Designing a nanobody against a bacterial DUF433 domain-containing protein

The target, a DUF433 domain-containing protein or one domain of it: MRFNDECLTIERLVYRENESMKEQELLKRITFNPDIFSGKPIIRGHRIAVEHILGMLVAGDSIESLLDAYPYLEKEDILACLAYAHRMVAHERVEITV

The starting binder, a nanobody: QVQLVESGGGLVQPGGSLRLSCAASGFTFKTYAMNWVRQPPGKGLEWVSGILHNGKYTTYADSVEGRFTIIRDNDKKMVYLQMTSLKTEDTAVYYCAKDKEEGADPFDSLKFLESEGQGTQVTVSS

Co-folded model of the target and the binder:
Amino acid sequence: MRFNDECLTIERLVYRENESMKEQELLKRITFNPDIFSGKPIIRGHRIAVEHILGMLVAGDSIESLLDAYPYLEKEDILACLAYAHRMVAHERVEITV
Amino acid sequence: QVQLVESGGGLVQPGGSLRLSCAASGFTFKTYAMNWVRQPPGKGLEWVSGILHNGKYTTYADSVEGRFTIIRDNDKKMVYLQMTSLKTEDTAVYYCAKDKEEGADPFDSLKFLESEGQGTQVTVSS
């Protein structure tokens, strides 16, 4: 084999691609229902709002504290809320290249 | 089997205060969000306030935010509504309501709520 571990350390493109795939999988947990919270984002079809989760994180709650507050949620559900916010911020940036 | 018993209503003047109580039984109280809803004279039900099953999240209708506080005691299976700065438009029968879904966030939609009690009358009049 001609590959060695040192050649594989230059993998920033692979890392970015893996990060995007993880984000895409997390975002599948974010759903919408017009009858729930007026169509705002919710978690896996349940009546748990993404904005409430994010608000609690801003107020200083840890992921562990949130998992105790919502016993059927998973860590990935909370990460999905963060992924959603990250995607929304990235989408609202308009870079004008003249 | 679900029982919700409201109390603490009465007649007060505008600017006054009242504390409503709700005693709950017949279900696993600590796993359900609880709500207050009210019915003003000649009008339909309107949602007032909700509290998450562990008490860590509360939400209020715009018309009562800053004046009302919802509180729960899971050990005693009680929900309270502390009302201050009462207005004549707060006149209503107040009901305690259990969320239909275990673990759900409190929500300003009546269709997800169950009310089992007779309510308690609050009258704000000069």

The target's site combines helical residues E51, H52, G55, M56, A59, L66 and A69 with loop residues D35, I36, F37, R47, I48, G60, D61, Y70, P71 and Y72. It offers aromatic rings, aliphatic surface and charges of both signs.

All structures and outcomes here come from computation, not from measurement. Numbering runs sequentially along each chain, without an antibody scheme. Every replacement is in the binder, and each mutant is built on and compared with the baseline, the best design so far. We begin with the starting nanobody, which cannot be placed reliably on the target.

1. What does D99Y do, exchanging an acid with no established partner for an aromatic ring? Result: It is predicted to impair binding and is dropped. Neither design has a dependable pose, so contacts cannot tell us why.

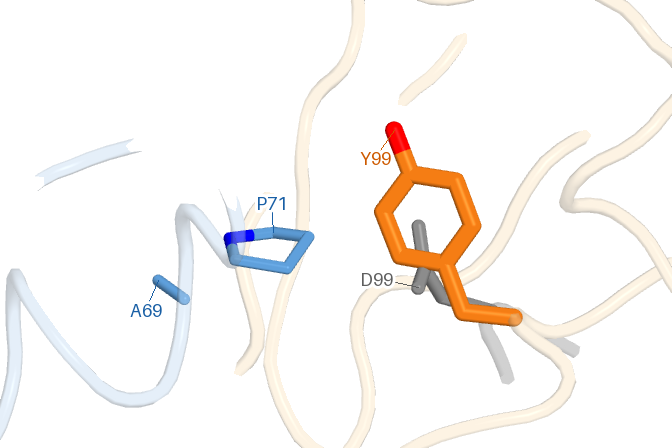
D99Y near target A69 and P71, with the old binder overlaid on the new pose, the old side chain gray, the new one orange and target residues blue. The close-ups each come from a single predicted structure, whose polar contacts are dashed; the text follows the consensus of the predictions, so the two can differ.

2. How about E102V, which turns another unplaced acid into a small hydrophobic residue? Result: Predicted binding is essentially unchanged, and the pose is still uncertain. The starting design remains the baseline.

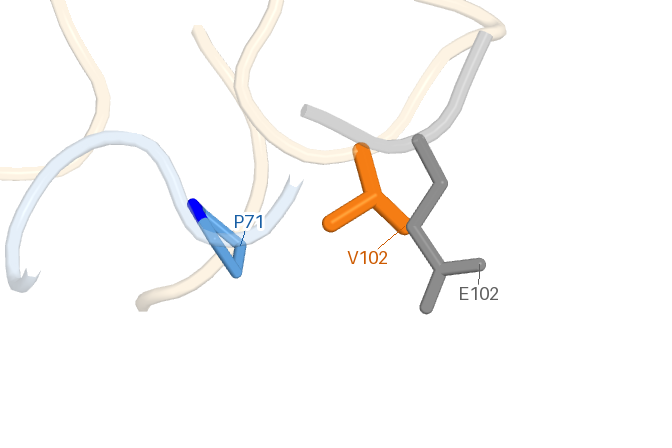
E102V beside target P71.

3. Suppose we enlarge two residues with no known contacts, through Y57W and G103Y? Result: The pair is predicted to improve binding and becomes the baseline. A definite pose emerges: binder W57 rests against target H52 and G55, while binder Y103 lies on target P71 and Y72, with a backbone hydrogen bond to the latter. The rings plausibly anchor the nanobody on both helix and loop, though we cannot divide the credit.

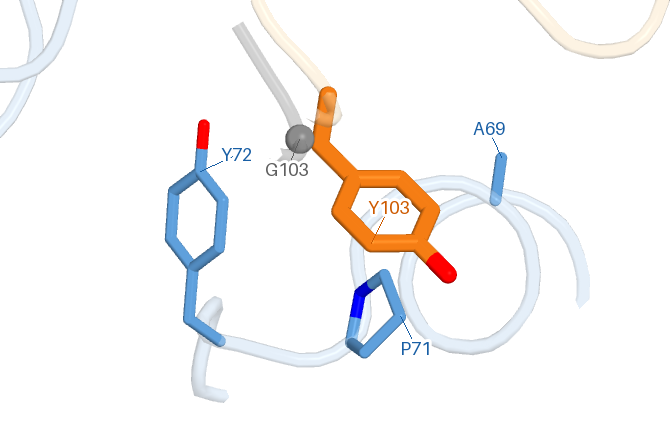
G103Y with target A69, P71 and Y72.

4. Binder H53 hydrogen-bonds to the backbone of target A69, and W57 covers target H52 and G55. What follows from H53W with W57F? Result: This mutant is predicted to impair binding severely, and its placement becomes unreliable. Added bulk at 53, a smaller ring at 57, or both could be responsible.

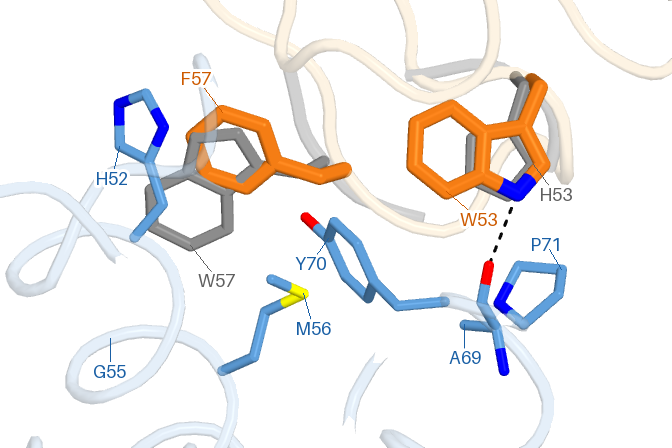
H53W and W57F among target H52, G55, A69 and Y70.

5. Binder A104 touches target R47. Its neighbor D105 nestles among target F37, I48, H52 and Y70, hydrogen-bonding to the last two and to the backbones of target R47 and A49. What if both become large and hydrophobic, as A104W and D105I? Result: The replacements are predicted to impair binding greatly, leaving no credible pose. Isoleucine cannot reproduce aspartate's side-chain hydrogen bonds, a likely cost, and tryptophan may add crowding.

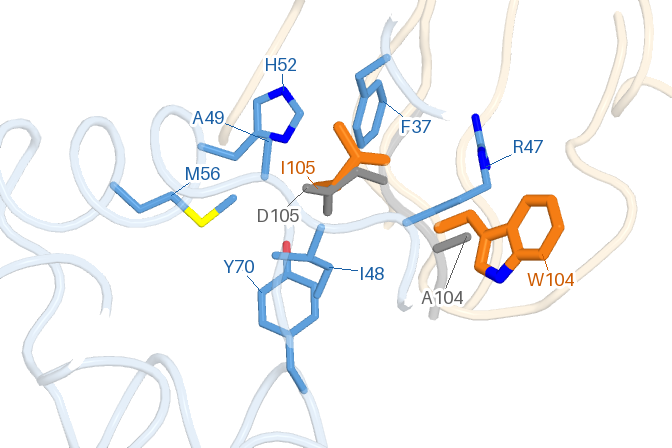
A104W and D105I with target F37, R47, H52 and Y70.

6. Binder F112 leans on target R47. How does the polar replacement F112Q fare? Result: On its own it is predicted to impair binding sharply, and the pose becomes uncertain. Arginine often lies well against an aromatic face, which glutamine presumably cannot replace here.

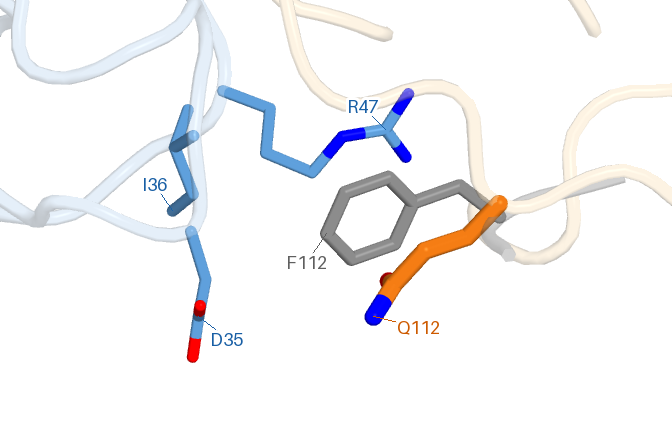
F112Q, overlaid on the baseline pose, near target D35, I36 and R47.

7. Binder N54 grazes target A69, W57 sits on target H52 and G55, and binder T59 has no consistent partner. What do N54I, W57S and T59N do together? Result: They are predicted to impair binding heavily, with no trustworthy placement. Losing the broad tryptophan ring is a reasonable suspect, but it is not tested alone.

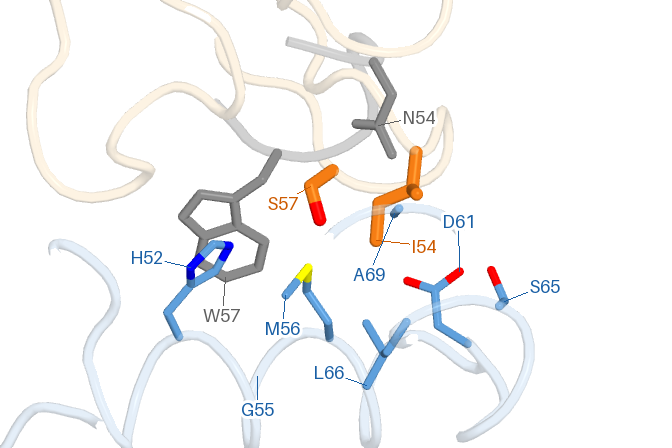
N54I and W57S with target H52, G55, D61 and A69.

8. Binder K111 forms a salt bridge with target D35. What happens when K111Y accompanies W57A, at the position facing target H52 and G55? Result: The combination is predicted to impair binding greatly, and no clear pose remains. A charge pair and a packing surface go at once, and either may matter.

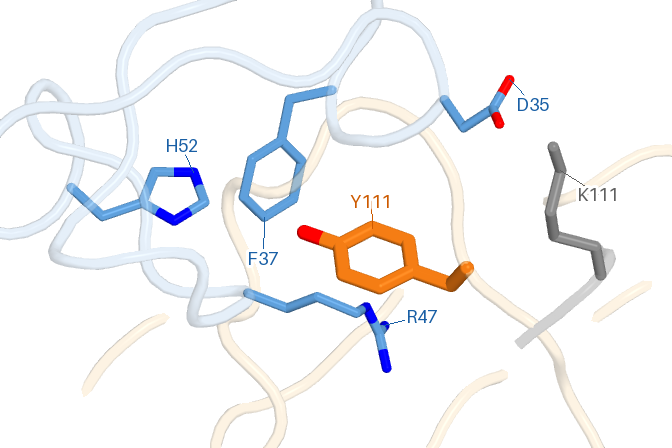
K111Y, overlaid on the baseline pose, near target D35, F37 and R47.

9. Binder K56 only brushes target D61 and S65, as binder E102 does target Y72. What should we expect from K56F with E102Q? Result: This pair is predicted to impair binding severely, and the nanobody has no settled position. Such faint original contacts do not explain so large an effect.

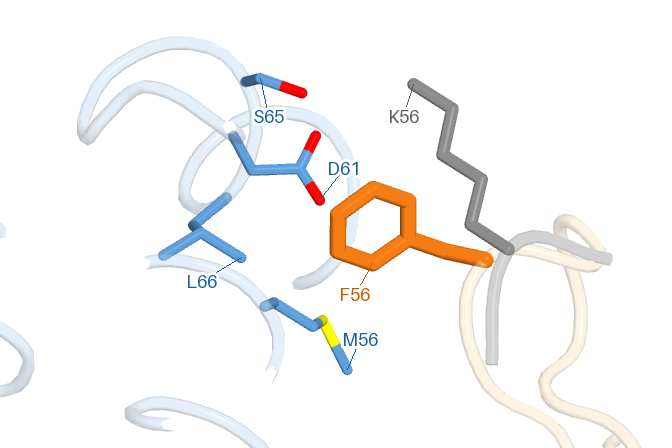
K56F, overlaid on the baseline pose, near target M56, D61 and S65.

10. Binder F107 lies against target I36 and F37. What does a small acid do there, in F107D? Result: It is predicted to improve binding and joins the baseline. D107 still touches target F37 and now hydrogen-bonds to its backbone, while binder K111 gains a hydrogen bond to the backbone of target D35. This loop seems to reward a partner for its backbone more than hydrophobic cover.

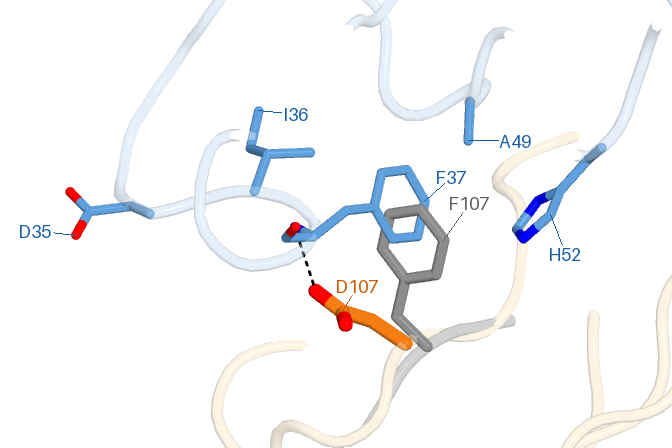
F107D beside target D35, I36 and F37.

11. Binder E101 pairs with target R47, D107 bonds to target F37, and K111 pairs with target D35. What comes of removing these binder charges through E101Y, D107Y and K111L? Result: The mutant is predicted to impair binding greatly and cannot be positioned with confidence. Added hydrophobic surface apparently fails to make up for these polar links.

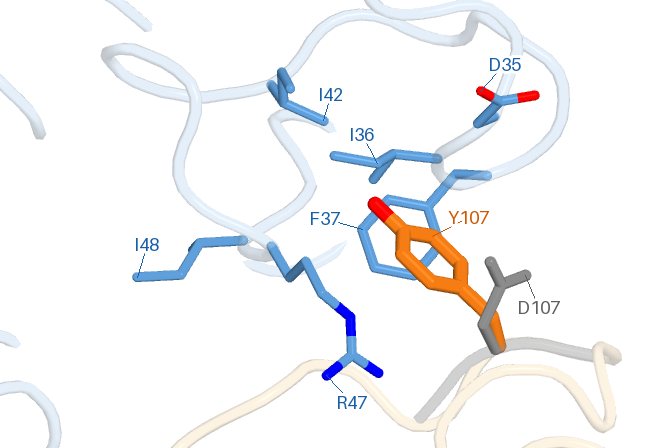
D107Y, overlaid on the baseline pose, near target D35, F37 and R47.

12. Binder N54 hardly reaches target A69. What does the longer side chain of N54Y bring? Result: Predicted binding stays about level, and the baseline stands. Y54 meets target M56, D61, L66 and A69 and hydrogen-bonds to target D61 and S65. However, binder L52 loses target Y70 and binder K56 loses its salt bridge to target D61, so gains and losses may cancel.

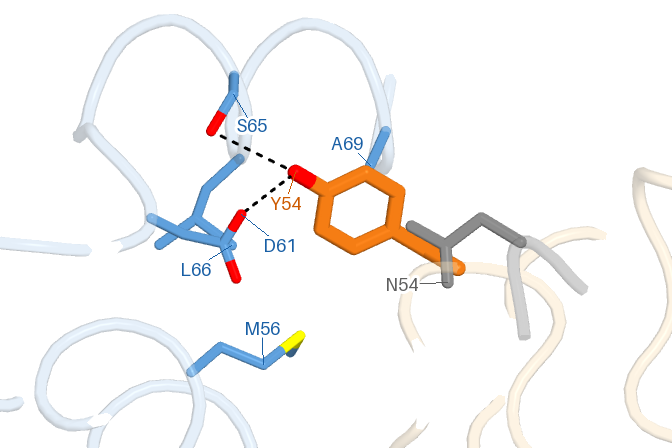
N54Y among target M56, D61, S65, L66 and A69.

13. In the present baseline, binder K56 touches target D61 and forms a salt bridge with it. How does K56Y compare? Result: It is predicted to impair binding. The ring contacts target M56 and D61 but lacks the positive charge that probably suits this spot. Binder W57 also loses target G55, and Y103 its backbone hydrogen bond to target Y72.

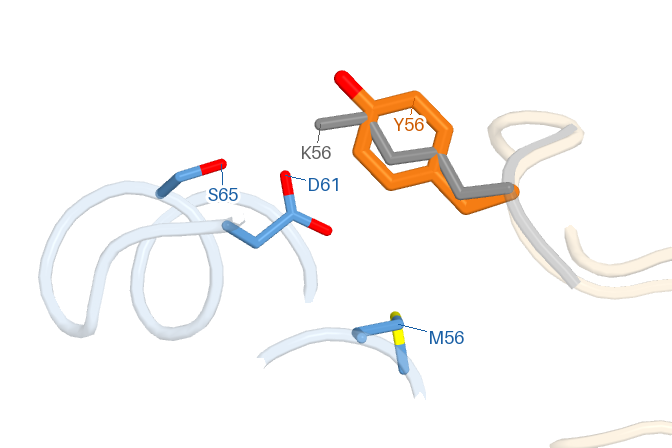
K56Y with target M56, D61 and S65.

14. Binder W57 now hydrogen-bonds to target H52 besides covering it and G55, and D107 holds the backbone of target F37. What about W57F with D107Y? Result: Together they are predicted to impair binding. Y107 reaches target F37, A49, E51 and H52, hydrogen-bonding to E51, but gives up the backbone bond. F57 keeps only its packing against target H52, and binder K56 loses its salt bridge. The new contacts seemingly do not repay those lost.

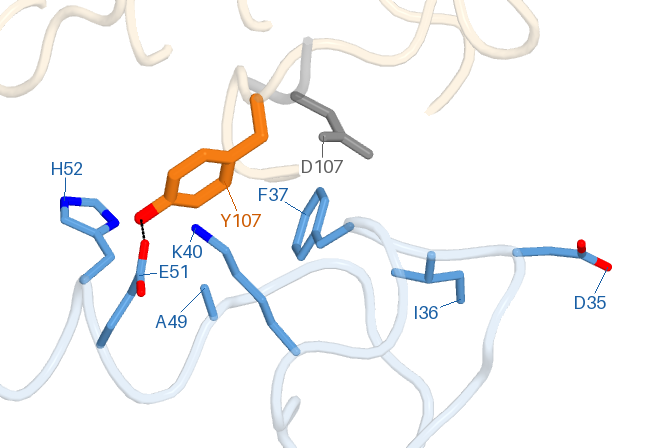
D107Y with target F37, A49, E51 and H52.

15. Binder D105 hydrogen-bonds to target H52, Y70, R47 and A49. What happens with D105L, similar in shape but nonpolar? Result: Leucine is predicted to impair binding. It keeps the backbone-to-backbone bond with target R47 and touches target I48 and H52, but the bonds to target H52, Y70 and A49 vanish, as does that from binder D107 to target F37. This pocket appears to want polarity as well as shape.

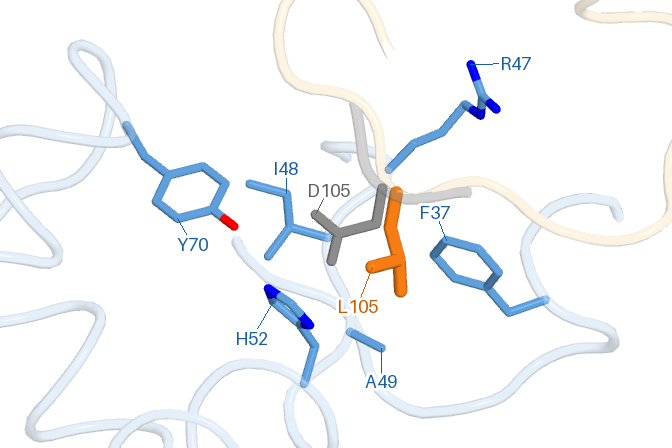
D105L among target R47, I48, A49, H52 and Y70.

16. With binder D107 on target F37 and F112 on target R47, where do D107Y and F112E lead? Result: They are predicted to impair binding strongly, and the pose shifts. Y107 moves to target H52 and G55, bonding to the glycine backbone, while E112 finds no lasting partner. An acid introduced near an arginine does not guarantee a salt bridge, and losing the ring at 112 probably contributes, as with F112Q.

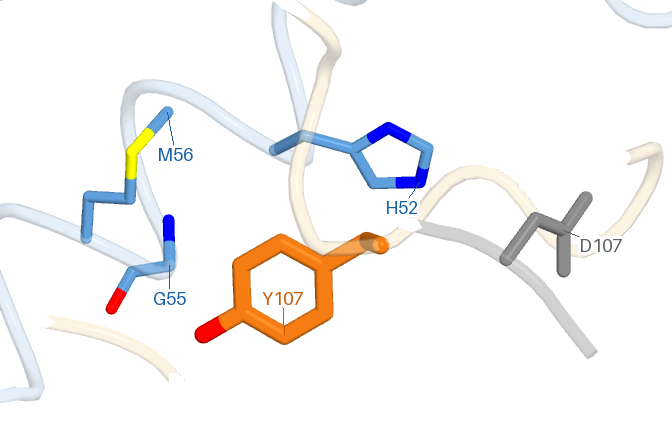
D107Y near target H52, G55 and M56, with the old binder overlaid on the new pose.

17. Binder L52 touches target M56 and Y70, N54 skims target A69, and K56 pairs with target D61. What do L52N, N54Y and K56R do as a group? Result: They are predicted to improve binding greatly and all enter the baseline. Binder N52 hydrogen-bonds to target Y70. Y54 lies against target M56, D61, A69 and Y70, hydrogen-bonding to D61. R56 keeps the salt bridge, touches target M56 and bonds to the backbone of target A59. Elsewhere, W57 trades target G55 for E51, and D105 loses its packing against target F37 and I48. Since N54Y alone changes little, its companions seem necessary; perhaps arginine's reach lets it share target D61 with the tyrosine where lysine does not.

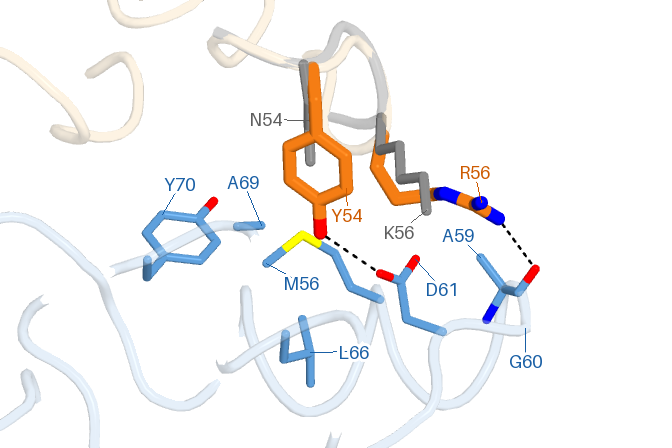
N54Y and K56R with target M56, A59, D61, A69 and Y70.

18. Binder H53 engages target A69 and Y70, W57 spans target E51, H52 and M56, and K111 pairs with target D35. How do H53W, W57F and K111D fare? Result: This mutant is predicted to impair binding severely. W53 preserves the bond to the target A69 backbone, but F57 reaches only target H52, and D111 makes no stable contact. Repulsion from target D35 and reduced packing at 57 are plausible causes.

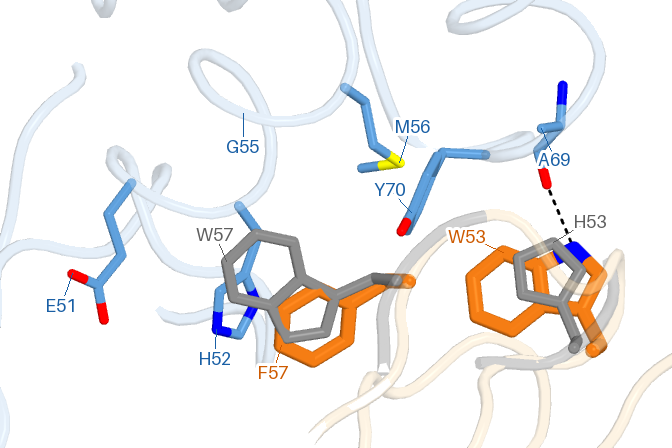
H53W and W57F with target E51, H52, M56, A69 and Y70.

19. Binder N52 bonds to target Y70, A104 touches target R47, and D107 bonds to the backbone of target F37. What follows from N52L, A104E and D107V? Result: The three are predicted to impair binding greatly. E104 gains hydrogen bonds to target H46 and the R47 backbone, but L52 scarcely meets target M56 and Y70, and V107 rests on target F37 and R47 without a hydrogen bond. The lost bonds at 52 and 107 may outweigh the additions.

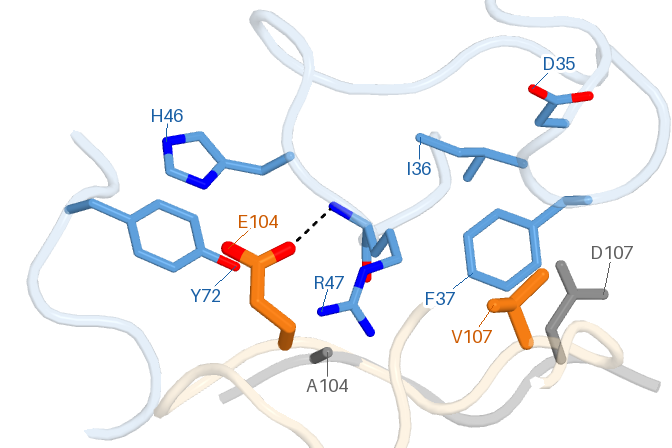
A104E and D107V near target F37, H46 and R47.

The best design is mutant 17, which carries L52N, N54Y, K56R, Y57W, G103Y and F107D. It has a confidently modelled interface and is predicted to improve binding greatly over the start.

Its sequence: QVQLVESGGGLVQPGGSLRLSCAASGFTFKTYAMNWVRQPPGKGLEWVSGINHYGRWTTYADSVEGRFTIIRDNDKKMVYLQMTSLKTEDTAVYYCAKDKEEYADPDDSLKFLESEGQGTQVTVSS

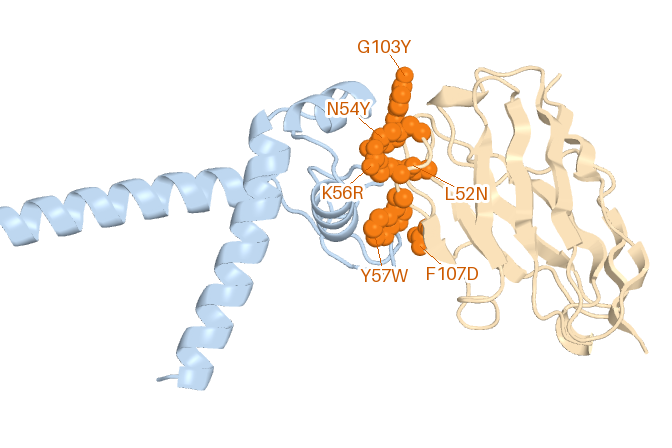
The whole final complex, with the target pale blue, the binder pale orange and side chains that differ from the start as orange spheres.

So what does this target want from a binder? The predictions favor aromatic anchors spread across the site: binder W57 on the target helix at E51, H52 and M56, Y103 on target P71 and Y72, and F112 against target R47. The first two arrive together, and every later replacement of W57 has company, so only F112 is tested alone.

They also favor small polar side chains with specific hydrogen-bond partners: binder D105 for target H52 and Y70, and D107 for the backbone of target F37, each supported by a single replacement. Around target M56, D61, A69 and Y70, the favored set is binder N52, Y54 and a positively charged R56, beside the original H53. Complementary charges complete the modelled interface, with binder K111 facing target D35, and binder D99 and E101 facing target R47, which the small A104 also touches.

The predictions argue against shrinking the aromatic anchors, making binder positions 105 or 107 hydrophobic, and removing or reversing paired charges. They favor new contacts that leave the existing salt bridges and hydrogen bonds in place.